# Reading an antibody interface on acyl carrier protein

A glutamate in a loop of a eukaryotic acyl carrier protein sat at the centre of this site, where the starting antibody Fv met both its side chain and its backbone. Each effect on binding described here was a computational judgement of a predicted interface, so neither structures nor outcomes were measured.

Target sequence: MLRSFAGRVGLLARLRPAAEAAGRDTGACAAVSGWRLFSTSFVDKKEAADRIIEVVKNFDKVDPAKVEASSHFARDLGLDSLDTTEVVMAIEEEFGIEIPDAEADKIQTVSDAIEFISTTPGAK

Starting Fv: VH: QITLKESGPTLVKPTQTLTLTCTVSGFSLTDYRVHWIRQPPGKALEWLGVISGGGPTRYNAAFMSRLTITKDNSKNQVVLTMNNMDPVDTATYYCARHISGELAFAYWGQGTLVTVSS VL: DIQMTQSPSSLSASVGDRVTITCKASQDIYDRLAWYQQKPGKAPKLLIYDASSRHTGVPDRFSGSGYGTDFTFTISSLQPEDIATYFCQQQKSLPKTFGQGTKLEIK

The predicted pose of the binder on its target:
Amino acid sequence: MLRSFAGRVGLLARLRPAAEAAGRDTGACAAVSGWRLFSTSFVDKKEAADRIIEVVKNFDKVDPAKVEASSHFARDLGLDSLDTTEVVMAIEEEFGIEIPDAEADKIQTVSDAIEFISTTPGAK
Amino acid sequence: QITLKESGPTLVKPTQTLTLTCTVSGFSLTDYRVHWIRQPPGKALEWLGVISGGGPTRYNAAFMSRLTITKDNSKNQVVLTMNNMDPVDTATYYCARHISGELAFAYWGQGTLVTVSS
Amino acid sequence: DIQMTQSPSSLSASVGDRVTITCKASQDIYDRLAWYQQKPGKAPKLLIYDASSRHTGVPDRFSGSGYGTDFTFTISSLQPEDIATYFCQQQKSLPKTFGQGTKLEIK
């Protein structure tokens, strides 16, 4: 059962609404009002959730029926540390970024990944 | 300043094991992945593998039967071991790191040419 | 594995010329493509990532574009120091794969 989510690249990945509002600045104030200091887009939290859940469901060792935002990679999905590293790397590929290993170590649930991606500047 | 530098033998005989060391500075090996990439003379670069800050590795399937990457975080060293060298393995070997947060290689060692011949 | 094919394999141009190099991926890589410059005996130097983003310190005469499978790298006005081999790399998935390179000479 091989399914390339055509959308790894998907129209959704490329046609996501420009990060509206969501912290485009950022953590920061824009420059006229803080905004001019930072010009970085963010992935909407709901969109990040939907895409991350799909990546995890498509991982070979994961039972798709068990995947939800609260799912713990080891406890709930049965993944060992190598498998979890592989899933995190699949998430990186989906969003076009590299998660620093210090931050990757903190990602133990699907919701941890959602939070990281939705607060990471430059995720696509 | 982020630096990587490869060291090891420049000549090995066929069937011998190659061991190369990448010494890094300006970043912690617990925080960043280090990749090994080689370039045969006059040919395209070939990605060999990567070691993550936590220790897990990924290898190019073409090499995984004879390739091992390890590291010593306290010595800032990443070690490539490649068994059963053959003349076709003659190449310049690089260690490299991505831009922080991106998937492109901004930081490269100077490279070391390894010649495999009798 | 994703195959990367560059064109041309070599080219000669004069100082001030516009130079264009293309790279084609064997499957959709979206905008996940990097361009490198490599001078003889030296490590590669990153110029462009994510198809069009210029790396820090790279002169603005270097640019990239493309999406999907077809990508273009351009030097808008060739300088003498731009003599090098240029190659692309897909950033999408492991194993990372590279184009075979385009050798650029000044005539």

Numbering runs sequentially along each chain, and heavy and light denote the binder's two chains. The central glutamate, target Glu98, contacted heavy Arg33, His98, Gly101 and Leu103. Around it lay the target's acidic Glu86, Glu92, Glu93, Glu94 and Asp101, its hydrophobic Met89 and its terminal Lys124. Each trial made one change to the parent sequence, meaning the best design up to that point.

## 1. Heavy Leu103 to Ile

With heavy Leu103 changed to Ile, the target was predicted to be held more weakly, and the change was dropped. Leucine had rested against target Gly96, Ile97 and Glu98, whereas the variant could not be placed reliably. Isoleucine is equally large but branches closer to the backbone, so shape probably mattered against this loop.

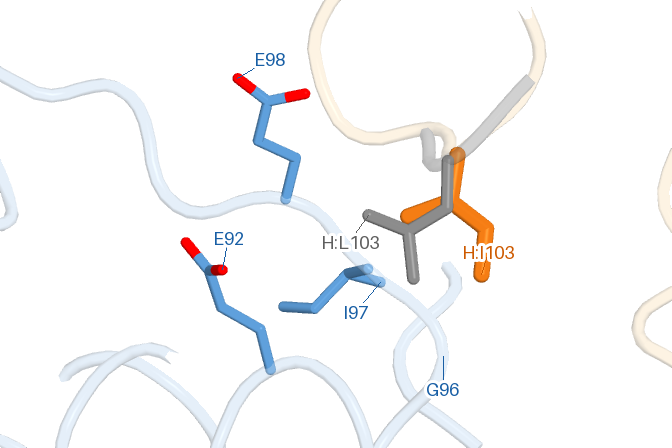
Heavy Leu103 (gray) to Ile (orange), laid onto the parent's pose, with target Glu92, Gly96, Ile97 and Glu98 in blue. Dashes in these pictures mark polar contacts in a single prediction; some don't hold up in repeat predictions, and the text doesn't count them.

## 2. Heavy Glu102 to Thr

The modelled grip of the heavy Glu102 to Thr variant loosened, so the parent sequence stayed. Glutamate had only grazed target Gly96 and Glu98, and no dependable arrangement emerged with threonine. Removing a negative charge near an acidic surface was apparently not enough to help.

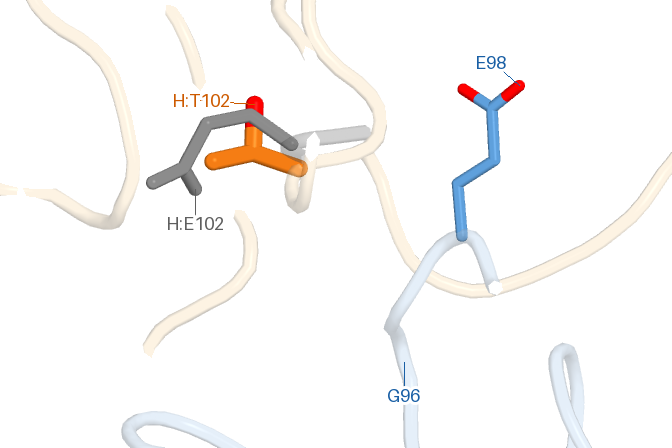
Heavy Glu102 to Thr, beside target Gly96 and Glu98.

## 3. Light Ser93 to Asn

Once light Ser93 became Asn, the binder was expected to bind more loosely, and serine was kept. It had made only glancing contact with target Glu93. The variant's placement was uncertain, and the contacts did not explain the loss.

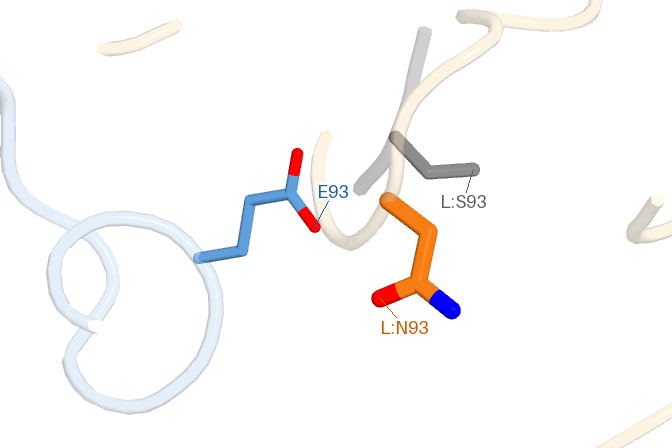
Light Ser93 to Asn, beside target Glu93.

## 4. Heavy Gly53 to Tyr

Changing heavy Gly53 to Tyr gave a weaker predicted hold and was not carried forward. The glycine backbone had hydrogen bonded to target Asp101, while the variant had no trustworthy binding geometry. Glycine permits close approach and unusual backbone angles, either of which a bulky ring may have denied.

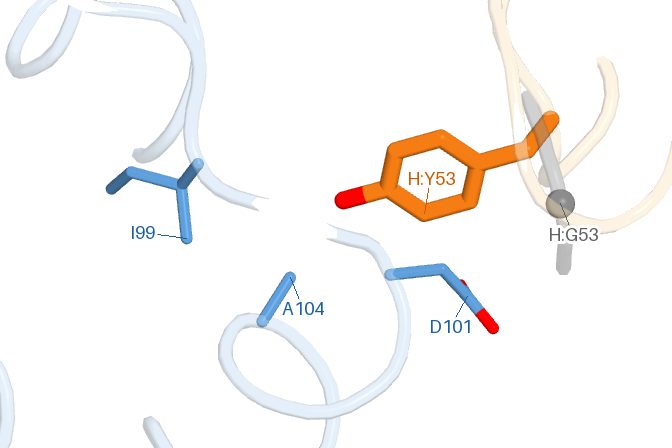
Heavy Gly53 to Tyr, with target Ile99, Asp101 and Ala104.

## 5. Heavy Arg33 to Ile

The computed grip of the heavy Arg33 to Ile variant loosened greatly, and arginine stayed. It had formed salt bridges with target Glu92, Glu98 and Asp101 while lying against Glu98. Isoleucine offers neither charge nor reach to these carboxylates, which probably explains why no convincing complex was found.

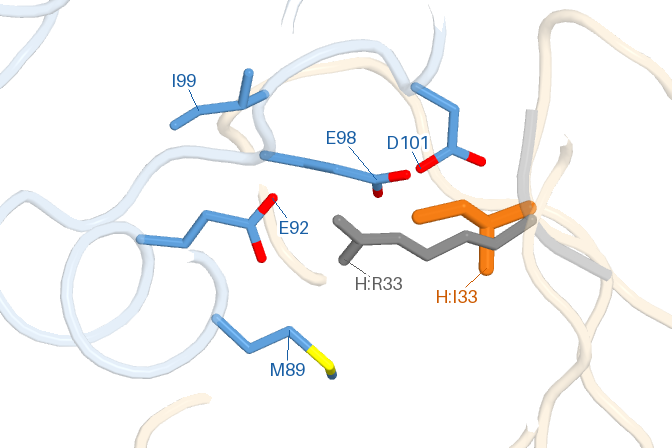
Heavy Arg33 to Ile, laid onto the parent's pose, with target Glu92, Glu98 and Asp101.

## 6. Heavy Glu102 to Lys

Once heavy Glu102 became Lys, the binder was predicted to bind more tightly, and this variant became the parent sequence. Where glutamate had brushed target Gly96 and Glu98, lysine hydrogen bonded to the backbone of target Gly122, although it approached the like charge of target Lys124. Light Arg32 also gained packing against target Gly96 and lost its hydrogen bond to the target Glu93 backbone. Since threonine had not helped, the benefit plausibly came from lysine's long reach and charged amino group.

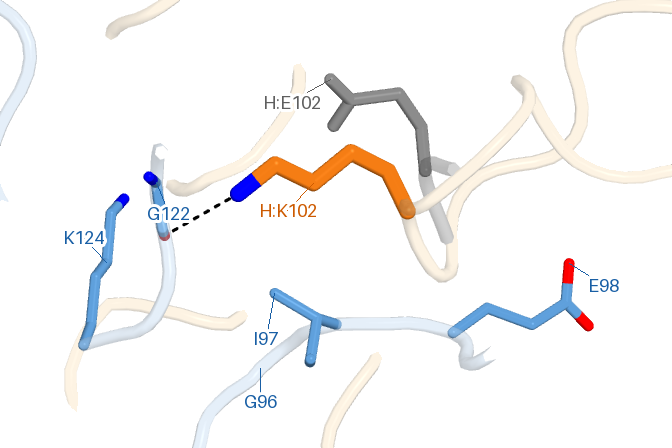
Heavy Glu102 to Lys, with target Gly96, Glu98, Gly122 and Lys124.

## 7. Light Lys92 to Gln

With light Lys92 changed to Gln, the target was expected to be held about equally tightly, so lysine remained. Glutamine turned a faint contact with target Glu93 into a hydrogen bond to its backbone. The binder shifted, gaining bonds from light Arg32 to that same backbone and between the backbones of heavy Asp31 and target Asp101, while heavy Arg33 lost its packing against target Glu98. Extra hydrogen bonds did not by themselves make a better design.

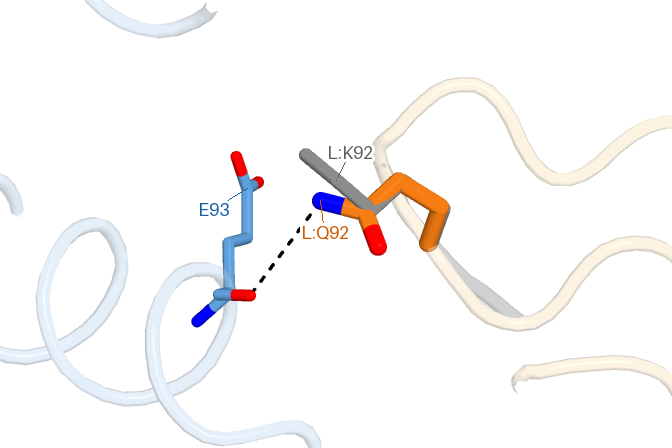
Light Lys92 to Gln near target Glu93, with the parent laid onto the new pose.

## 8. Heavy Ser52 to Leu

The modelled grip of the heavy Ser52 to Leu variant tightened, and the change joined the parent sequence. Serine had scarcely reached target Asp101, whereas leucine, in an adjusted pose, packed against target Met89. Covering this hydrophobic side chain amid so many acidic ones was the likely benefit.

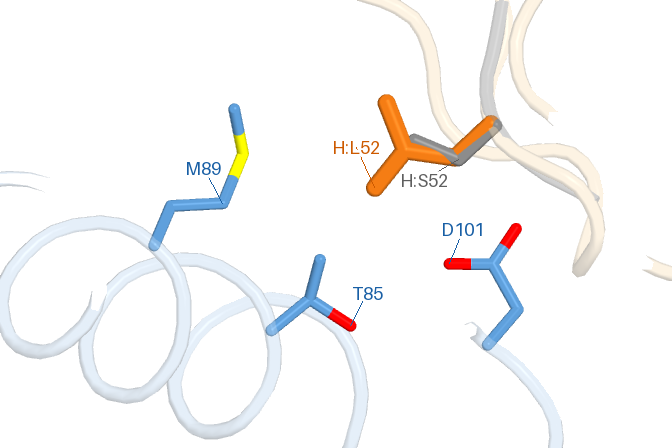
Heavy Ser52 to Leu near target Thr85, Met89 and Asp101, with the parent laid onto the new pose.

## 9. Heavy Arg33 to Pro

Once heavy Arg33 became Pro, predicted binding was far looser, and the change was discarded. Arginine had still bridged target Glu92, Glu98 and Asp101, but the variant found no reliable position. Like isoleucine, proline cannot balance these charges, and it may also have distorted the binder's backbone.

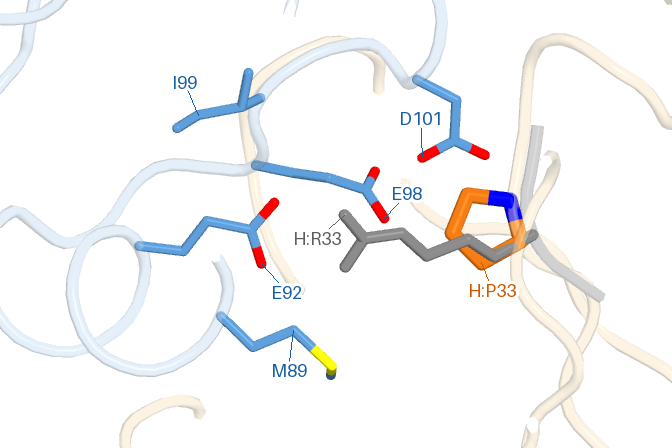
Heavy Arg33 to Pro, laid onto the parent's pose, with target Glu92, Glu98 and Asp101.

## 10. Heavy Asp31 to Phe

Changing heavy Asp31 to Phe weakened the computed hold on the target, so aspartate was retained. By this stage it only skimmed target Asp101, and phenylalanine did the same, although the binder moved. The ring gained no firm packing partner, but the contacts gave no clear reason for the decline.

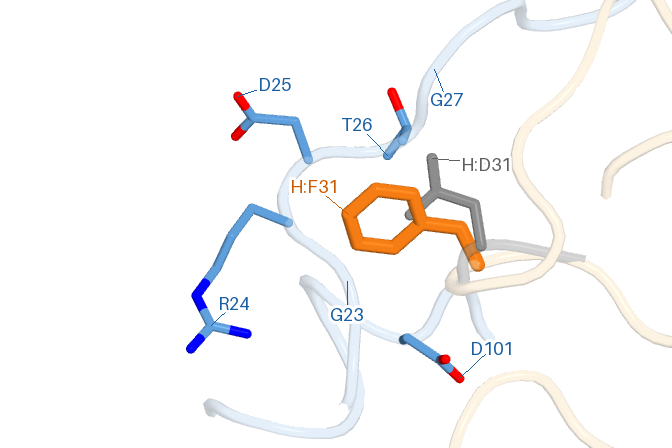
Heavy Asp31 to Phe, with target Gly23 through Gly27 and Asp101, and the parent laid onto the new pose.

## 11. Heavy Arg58 to His

The predicted grip of the heavy Arg58 to His variant loosened sharply, leaving the parent sequence unchanged. Arginine had lain against target Met89 in the parent, and in the starting design it had also formed a salt bridge with target Glu86. The variant's position was unresolved. Histidine, shorter and mostly neutral, probably could not serve a helix presenting both a hydrophobic and an acidic side chain.

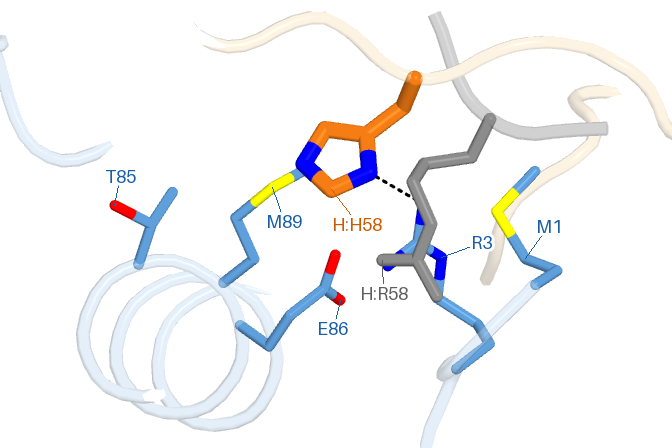
Heavy Arg58 to His, with target Thr85, Glu86 and Met89.

## 12. Heavy Arg33 to His

Once heavy Arg33 became His, the binder was expected to bind far more loosely, and arginine was again kept. Histidine preserved the packing against target Glu98 but lost the salt bridges to target Glu92, Glu98 and Asp101. In the shifted complex, the heavy Gly54 backbone hydrogen bonded to target Asp101, and light Arg32 bonded to the target Glu93 backbone and no longer sat near target Lys124. None of this compensated. Together with isoleucine and proline, histidine suggested that this position needed a long, positively charged side chain.

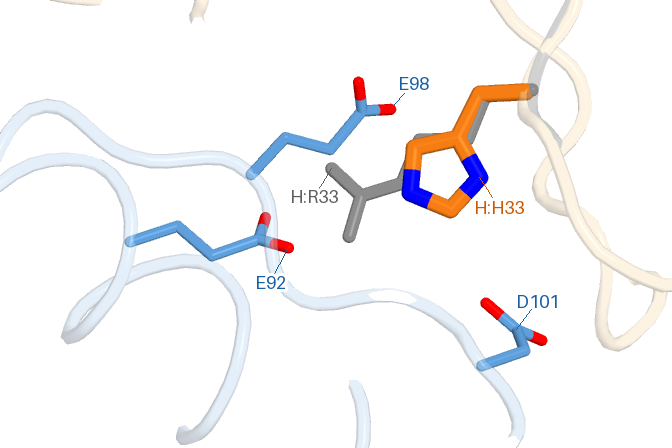
Heavy Arg33 to His near target Glu92, Glu98 and Asp101, with the parent laid onto the new pose.

## 13. Heavy Ser100 to Asp

With heavy Ser100 changed to Asp, the target was predicted to be held more tightly, and the change was carried forward. The pose moved, but neither residue made a lasting contact with the target, so the contacts did not explain the gain. An indirect effect on the shape of CDR-H3 was one possibility.

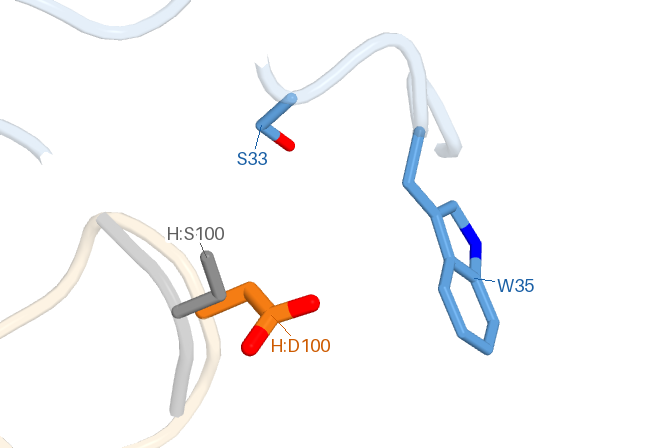
Heavy Ser100 to Asp, with target Ser33 and Trp35, and the parent laid onto the new pose.

## 14. Heavy Gly55 to Lys

The computed grip of the heavy Gly55 to Lys variant loosened, and glycine stayed. It had made no consistent target contact, and lysine merely brushed target Thr85 as the binder shifted and heavy Lys102 gained packing against target Gly122. These contacts did not account for the loss, though the CDR-H2 turn may have preferred glycine's flexibility.

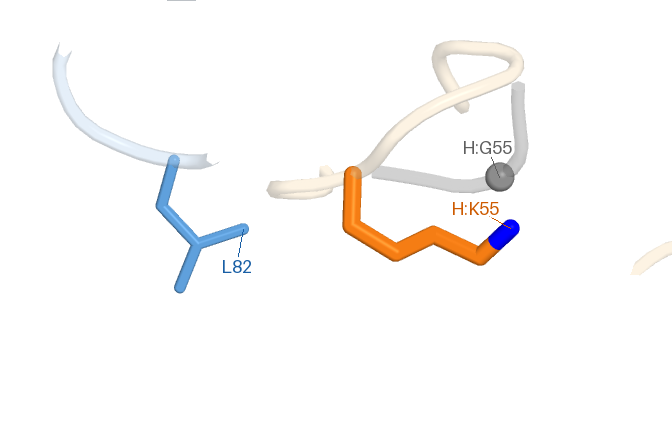
Heavy Gly55 to Lys, with target Leu82, and the parent laid onto the new pose.

## 15. Heavy Lys102 to Gln

Once heavy Lys102 became Gln, modelled binding was much looser, so lysine was retained. Glutamine lost the hydrogen bond to the target Gly122 backbone and only grazed target Gly96 and Glu98. As the pose changed, heavy Arg33 lost its salt bridge to target Glu98, and heavy Leu52 came away from target Met89. Glutamate, threonine and glutamine had thus all fallen short of lysine, suggesting that its reach and charge outweighed any repulsion from target Lys124.

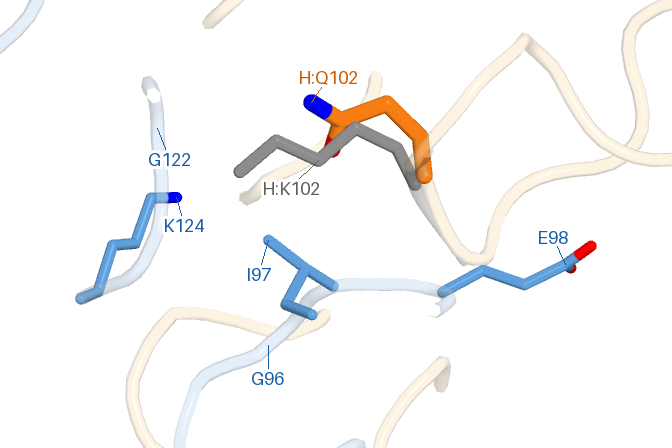
Heavy Lys102 to Gln, with target Gly96, Glu98, Gly122 and Lys124.

## 16. Light Tyr30 to Lys

Changing light Tyr30 to Lys gave a tighter predicted hold, and the change was adopted. Tyrosine had lightly touched target Arg8, whereas lysine formed a salt bridge with target Glu94, despite the nearby positive charge of target Arg51. The binder shifted, and heavy Arg58 regained its salt bridge with target Glu86. Better charge pairing in both places probably contributed.

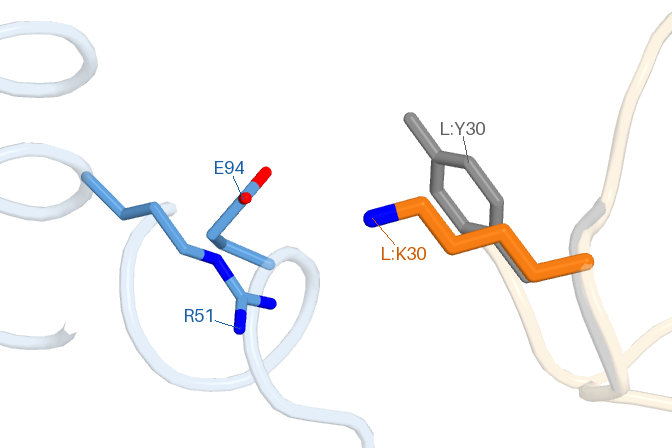
Light Tyr30 to Lys near target Arg51 and Glu94, with the parent laid onto the new pose.

## The resulting design

The best design in the series combined heavy Ser52 to Leu, Ser100 to Asp and Glu102 to Lys with light Tyr30 to Lys. Its interface was modelled with confidence, and its predicted binding was far better than that of the start.

Final Fv: VH: QITLKESGPTLVKPTQTLTLTCTVSGFSLTDYRVHWIRQPPGKALEWLGVILGGGPTRYNAAFMSRLTITKDNSKNQVVLTMNNMDPVDTATYYCARHIDGKLAFAYWGQGTLVTVSS VL: DIQMTQSPSSLSASVGDRVTITCKASQDIKDRLAWYQQKPGKAPKLLIYDASSRHTGVPDRFSGSGYGTDFTFTISSLQPEDIATYFCQQQKSLPKTFGQGTKLEIK

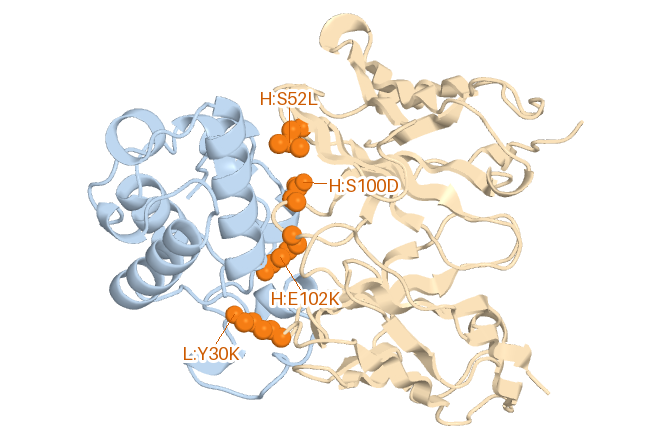
The whole final complex, with the target pale blue, the binder pale orange and the side chains that differ from the start as orange spheres.

## What the predictions favored

Above all, the predictions favored long, positive side chains at particular positions: heavy Arg33 among target Glu92, Glu98 and Asp101, heavy Arg58 by target Glu86, and heavy Lys102 at the target Gly122 backbone. Light Lys30 added a partner for target Glu94. Negative charge also had a place, since light Asp31 and Asp50 paired with target Lys124, though neither was varied, and heavy Asp100 was preferred without a steady contact.

For packing, the predictions favored leucine at heavy position 52, against target Met89, and at heavy position 103, against target Gly96 through Glu98. Heavy His98 and Gly101, also never varied, supplied hydrogen bonds to target Glu98.

The changes to avoid most were shorter, uncharged replacements for heavy Arg33, Arg58 and Lys102. The predictions also went against large side chains in place of heavy Gly53 and Gly55, isoleucine at heavy 103, phenylalanine at heavy 31 and asparagine at light 93. Even on this acidic site, added positive charge was favored only where it reached a definite partner.